Biochemist: The target is a tautomerase cis-CaaD-like domain-containing protein from Actinomycetes: MPFWRIHHPVGAYTDQDKEDFAKAITARYAAEMPAFYCDVFFYEVEKRNAFRGGEAVDNFVRLQVEHIARAIDGKVMQEFIMDMLTETIRPWLDGRGHDWEMSIGEMPAELWRVDGLTPPPFRSPAEKRWMKDNKSSPYDWTETVGLNADGQIVGLVDPRG

The starting design is a 91-residue minibinder: GFVDRLNVTDEDDRKTVRDAILDFADEVVKLRDTNGGATKEAVLDAMLVALQKIVKVLSEDDFKKAKKVLEGINAAIFAGNDNAGEEYLNR

Predicted complex (target, then binder):
């Protein structure tokens, strides 16, 4: 979480392009969450395996993104997030002459597991340790004073749900 | 006082609770008196710091009581009561 699936034509991106693209996406999130939460997968699509409007295409990139749903996010915040992410990714899309389409799906916070653990509350001691270490680690409920997805202070979170 | 109503008997733990509440009150006074400092985010940060200090010495019910006391202290300080931290501890 966030989870990015990027389907693209074979040869659209070098190994260095993929590294740079994934790092740029990760940097958008890393100020607010552990960097390792940002998962970016590239899927090469062979010629004649992608169609738009019933026609085979070889210059189209499709980005499918999953975020944790936040009940306090309104229409204005969603538009800001879409604009920010769009500007972040343009250099590898229309900046390279590719046609593209992105969509973001939102998933309930309760339905996430990271290495078998419930993600610790935002800004909790457990989350801060995961940010510092850039990996998950076991935590106990005393490390879970933080914010839930609704922005409320919580503090007695069981790491196993 | 407030700490006497919690299920906290160890004297070091009681001091930890008292100190966290007073430190919170001091931080809220500073936020109120700082131009641009009294944002919702800054007050939430102060509350998180205080609750993170004391959670492991409190029962679940006492944690909820402590959270409500911090909310009351914040409201009282923004209403002009600089001594709210000590007043809530002494109630």
């Amino acid at each position: 979480m966030p989870f990015w699936r990027i389907h693209h034509p074979v040869g659209a991106y070098t190994d260095q392009d993929k590294e740079d693209f994934a790092k740029a996406i990760t940097a958008r999130y890393a100020a607010e969450m552990p960097a390792f939460y940002c998962d970016v997968f590239f899927y090469e699509v062979e010629k004649r395996n992608a169609f738009r409007g019933g026609e085979a295409v070889d210059n189209f990139v499709r980005l499918q993104v999953e975020h944790i749903a936040r009940a306090i996010d309104g229409k204005v915040m969603q538009e800001f997030i879409m604009d920010m992410l769009t500007e972040t990714i343009r250099p590898w899309l229309d900046g390279r002459g590719h046609d593209w389409e992105m969509s973001i799906g939102e998933m309930p916070a309760e339905l996430w597991r990271v290495d078998g653990l419930t993600p610790p509350p935002f800004r909790s001691p457990a989350e801060k340790r995961w940010m510092k270490d850039n990996k998950s680690s076991p935590y106990d409920w005393t490390e879970t004073v933080g914010l839930n997805a609704d922005g409320q202070i919580v503090g007695l979170v069981d790491p196993r749900g | 006082g407030f700490v006497d109503r919690l299920n906290v008997t160890d004297e070091d733990d009681r001091k930890t609770v008292r100190d966290a509440i007073l430190d919170f009150a001091d931080e809220v006074v500073k936020l109120r008196d700082t131009n641009g400092g009294a944002t919702k985010e800054a007050v939430l940060d102060a509350m998180l710091v205080a609750l993170q200090k004391i959670v492991k010495v409190l029962s679940e019910d006492d944690f909820k009581k402590a959270k409500k006391v911090l909310e009351g202290i914040n409201a009282a300080i923004f209403a002009g009561n600089d001594n709210a931290g000590e007043e809530y501890l002494n109630r």

How does it sit on the target?

Structural biologist: Its second and third helices lie mostly against target loops. Binder L44, M47, L48, V55 and F63 cover a largely hydrophobic patch around target V145 and I153, while binder D45 forms a salt bridge with target R123. None of these binders has been made or tested; structures and outcomes alike are computed.

Biochemist: The first trial combines K56H and F63S. Binder K56 touches target T142, and F63 rests on target V145 and G155. What happens?

Structural biologist: Predicted affinity is much lower, and no reliable pose emerges. Losing the aromatic ring probably leaves a gap, though this trial cannot separate the two replacements.

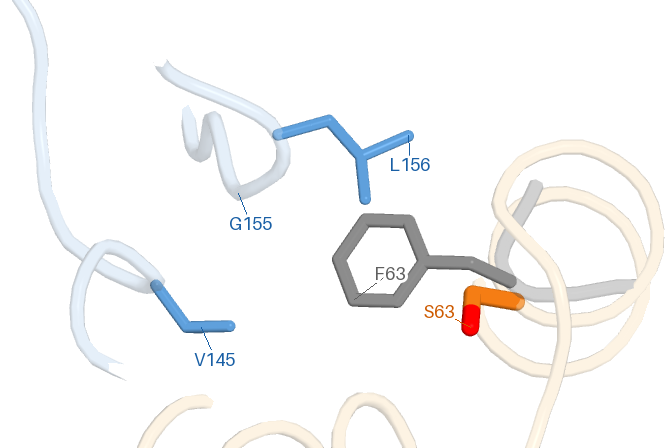
F63S, laid onto the earlier pose near target V145, G155 and L156, with the old side chain gray, the new one orange and target residues blue. Dashes in these pictures mark polar contacts in a single prediction; the text goes by what most predictions agree on, which may be fewer bonds.

Biochemist: Binder L48 nestles among target V145, G146, L147 and I153. What about L48F?

Structural biologist: It is predicted to bind far worse, and its placement is uncertain. The rigid ring may be too bulky for that space.

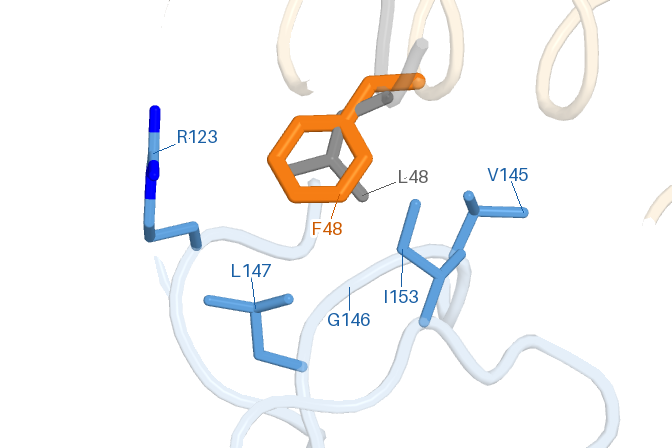
L48F beside target R123, V145, G146, L147 and I153.

Biochemist: And Q52K? The glutamine hydrogen-bonds to the backbone of target R123 and V145, and lies against P125 and V145.

Structural biologist: The modelled interaction gets weaker, with no dependable pose. Lysine probably brings a charge into a partly buried site that suits a neutral side chain.

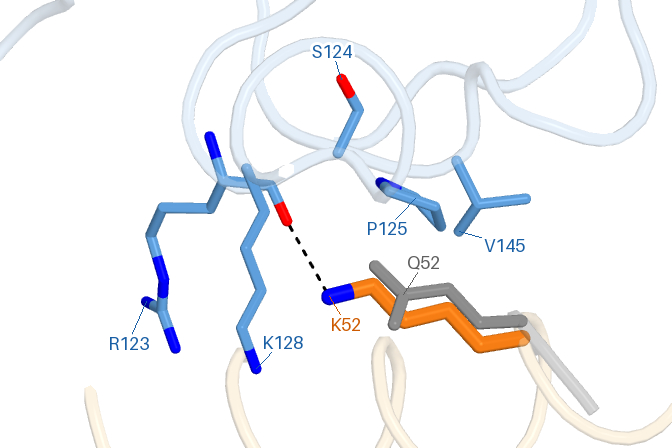
Q52K beside target R123, S124, P125, K128 and V145.

Biochemist: What does F63E do, replacing the ring on target V145 and G155?

Structural biologist: Predicted binding is greatly reduced, and the binder cannot be placed with confidence. As the serine variant also suggests, this patch seems to need a large nonpolar partner.

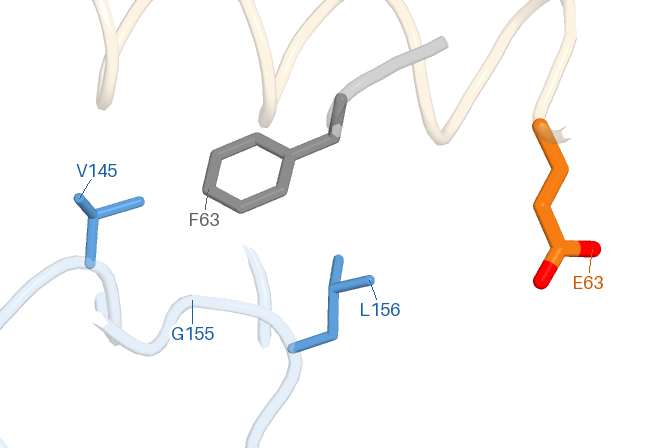
F63E, laid onto the earlier pose near target V145, G155 and L156.

Biochemist: Binder L44 touches target I153. How does L44K fare?

Structural biologist: Predicted affinity is higher, so this becomes the baseline, the design that subsequent replacements build on. The lysine keeps target I153, adds L147 and hydrogen-bonds to the backbone of G151. Its carbon chain probably stands in for leucine while its amine adds a polar anchor.

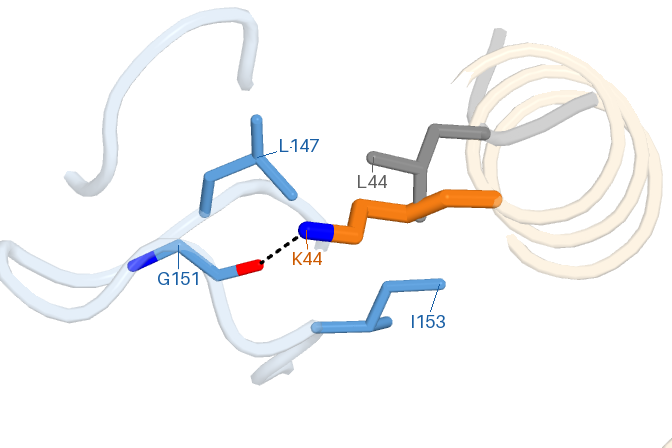
L44K beside target L147, G151 and I153.

Biochemist: Binder M47 also leans on target I153. What about M47L?

Structural biologist: That is predicted to impair binding. Leucine still reaches I153, but binder F63 loses target G155. The branched side chain may shift how the helices settle.

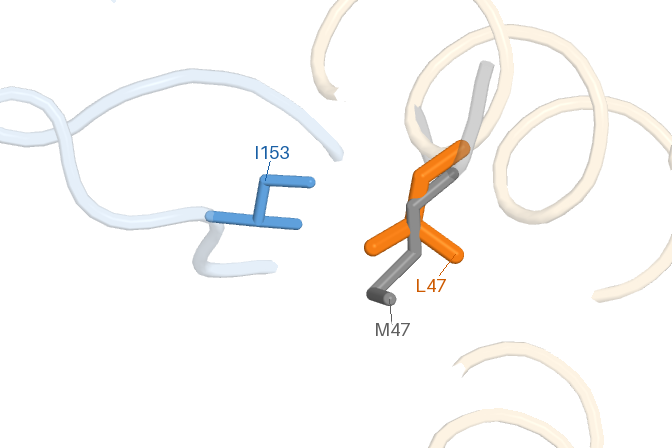
M47L beside target I153.

Biochemist: Binder L51 only grazes target V145 and I153. What does L51M do?

Structural biologist: Predicted binding is reduced. Methionine makes the same marginal contacts, and binder F63 again loses target G155, so it may disturb neighbouring packing without adding any.

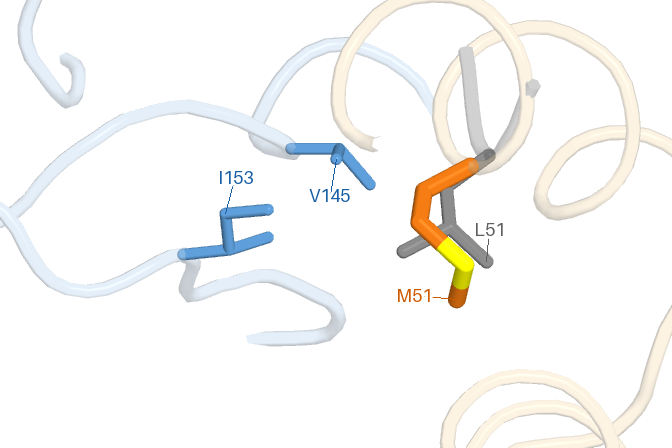
L51M beside target V145 and I153.

Biochemist: And L51F, replacing that same lightly engaged leucine?

Structural biologist: The modelled interaction gets much weaker. There is no trustworthy pose to explain why, although crowding by the ring is plausible.

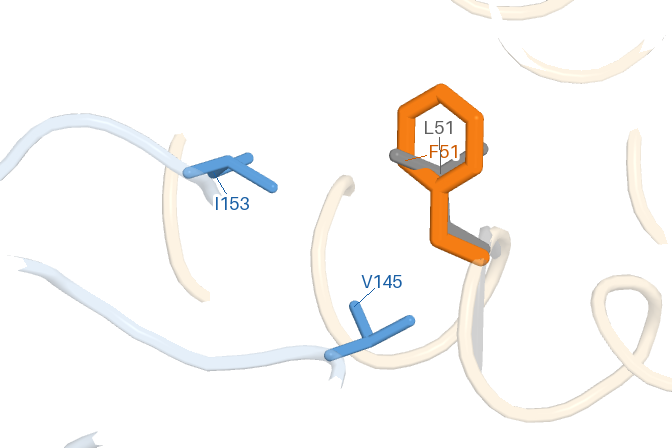
L51F beside target V145 and I153.

Biochemist: In the baseline, binder L48 contacts target V145, G146 and I153. What about L48M?

Structural biologist: Predicted binding is essentially unchanged, so leucine stays. Methionine meets target R123, G146 and L147, and binder K56 picks up target T142. A flexible chain apparently adapts where phenylalanine cannot, but merely trades contacts.

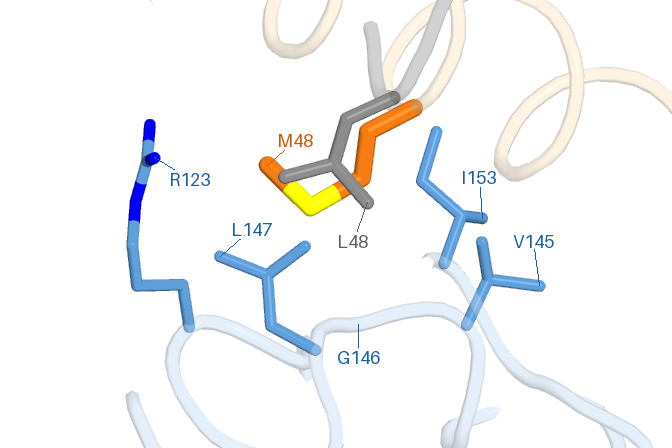
L48M beside target R123, V145, G146, L147 and I153.

Biochemist: E60R reverses the charge of a binder residue resting on target L156. What follows?

Structural biologist: It is predicted to improve binding and joins L44K in the baseline. Arginine touches target W141 as well as L156, and binder F63 gains W141 too. Its long chain and flat, charged tip may suit the tryptophan ring.

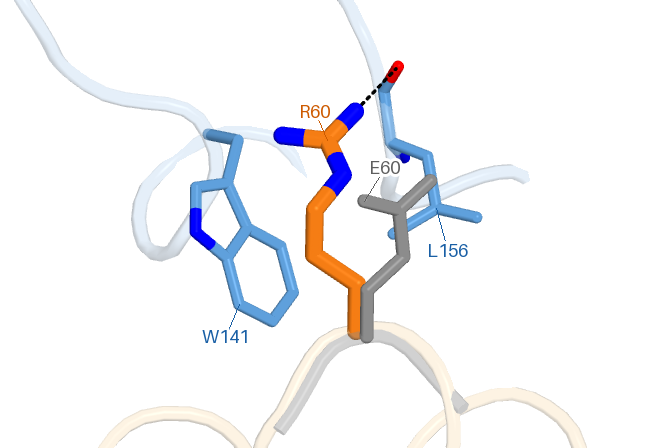
E60R beside target W141 and L156.

Biochemist: The next trial pairs R60E with F78M. Binder R60 lies on target W141 and L156, while F78 has no consistent target contact. How does it compare?

Structural biologist: Predicted affinity is lower, so the baseline stands. Glutamate still touches both residues and binder K67 gains a hydrogen bond to the target I153 backbone, but binder F63 loses W141. M78 makes no lasting contact. This fits a preference for arginine, though F78M may contribute.

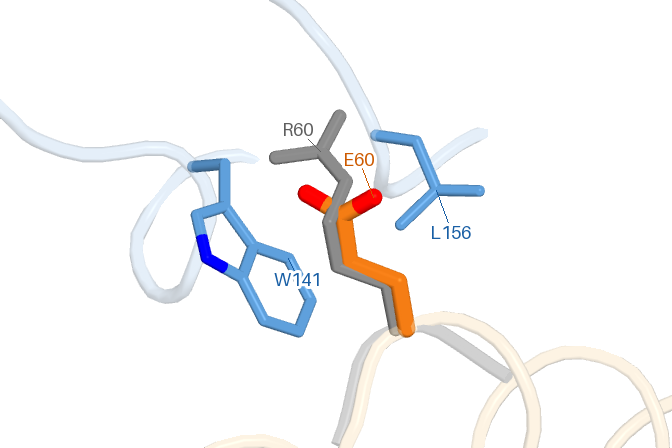
R60E beside target W141 and L156.

Biochemist: What about T39V with Q52W? Binder T39 has no regular target partner; Q52 hydrogen-bonds to the backbone of target R123 and V145 and rests against V145.

Structural biologist: The pair is predicted to bind better, and both enter the baseline. Tryptophan covers target P125 and V145, keeping the hydrogen bond to V145 but not R123. Binder L51 now settles against V145, while V39 remains unengaged. A broad ring that can donate a hydrogen bond is a plausible reason, but neither replacement is tried alone.

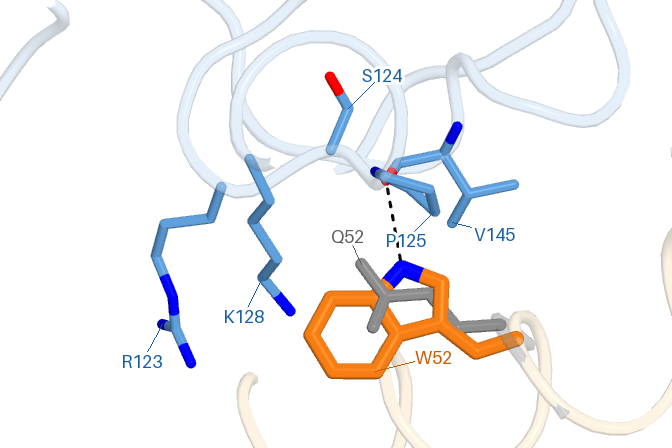
Q52W beside target R123, S124, P125, K128 and V145.

Biochemist: Binder K64 lies against target L156. What does K64R do?

Structural biologist: Predicted affinity is about the same, and lysine stays. Arginine touches L156 too, so either long chain seems to serve.

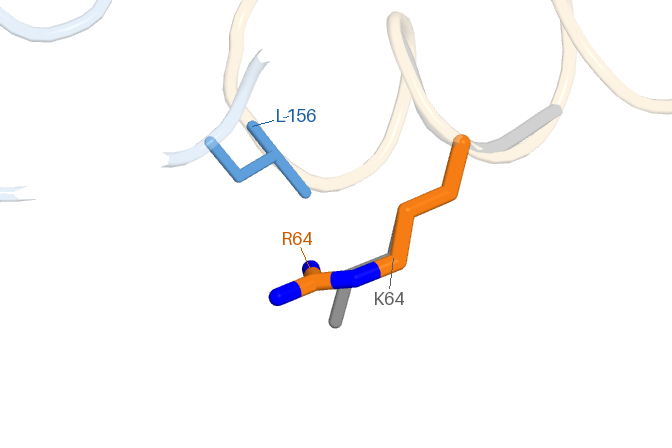
K64R beside target L156.

Biochemist: And D45E, at the salt bridge with target R123?

Structural biologist: The modelled interaction is about as strong, so aspartate remains. The bridge persists; binder W52 gains target R123 while binder L48 loses target V145. Charge probably matters more than length here.

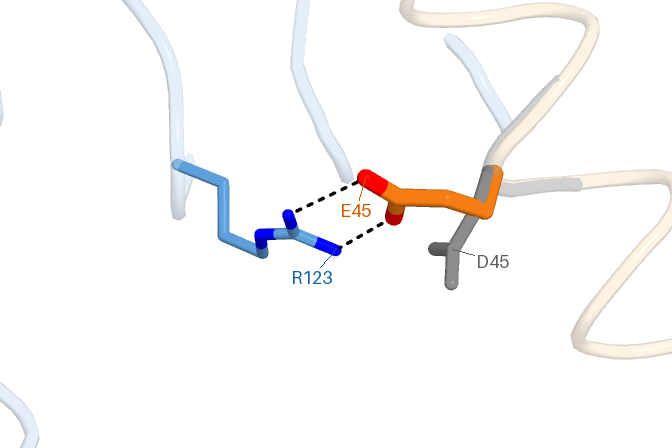
D45E beside target R123.

Biochemist: With binder L51 now against target V145, how does L51F fare on this baseline?

Structural biologist: It is predicted to bind worse, though the drop is smaller than before. Phenylalanine also contacts V145, so the contacts do not explain the loss.

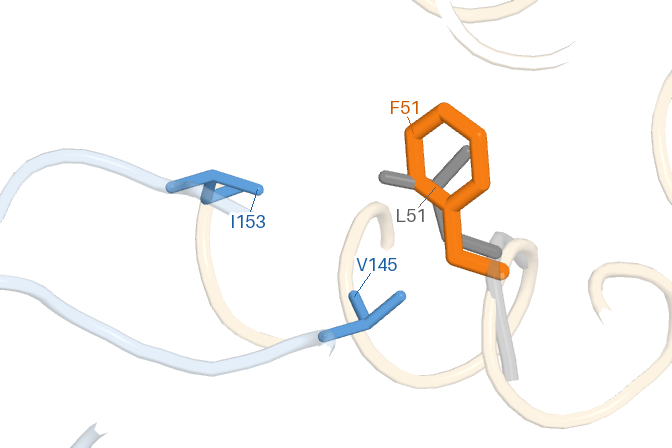
L51F in the W52 design, beside target V145 and I153.

Biochemist: Which design comes out best overall?

Structural biologist: The one carrying T39V, L44K, Q52W and E60R. Its predicted affinity is much higher than the starting design's, and its interface is confidently modelled: GFVDRLNVTDEDDRKTVRDAILDFADEVVKLRDTNGGAVKEAVKDAMLVALWKIVKVLSRDDFKKAKKVLEGINAAIFAGNDNAGEEYLNR

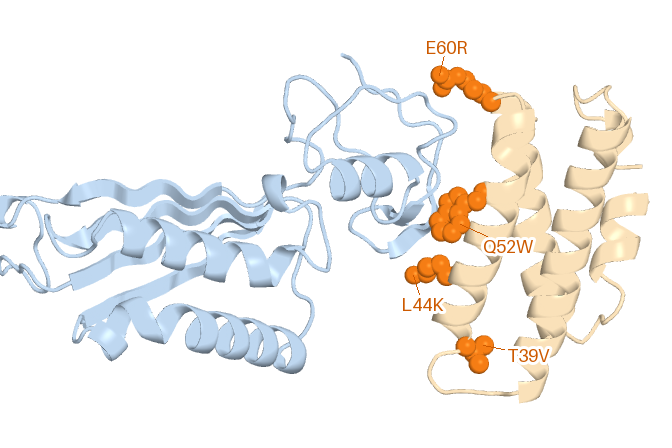
The final complex, with the target pale blue, the binder pale orange and the side chains of T39V, L44K, Q52W and E60R as orange spheres.

Biochemist: So what does this target want from a binder?

Structural biologist: The predictions favor nonpolar cover for the target loops around W141, V145 and I153. On the binder, that means methionine at 47, leucine or methionine at 48, leucine at 51, valine at 55 and phenylalanine at 63. Tryptophan at 52, seen only alongside V39, combines packing with a backbone hydrogen bond.

Around that core, they favor long, positively charged side chains that also pack. Binder K44 reaches the target G151 backbone, and binder R60 lies on target W141 and L156, with a salt bridge to D158 in the final model. Binder K64 and K67 cover target L156 and I153 respectively, while either acidic residue at binder 45 pairs with target R123.

They disfavor small polar or acidic residues at binder 63, lysine at 52 and phenylalanine at 48 or 51. Even the conservative M47L and L51M are predicted to impair binding, which suggests that shape matters here as well as hydrophobicity.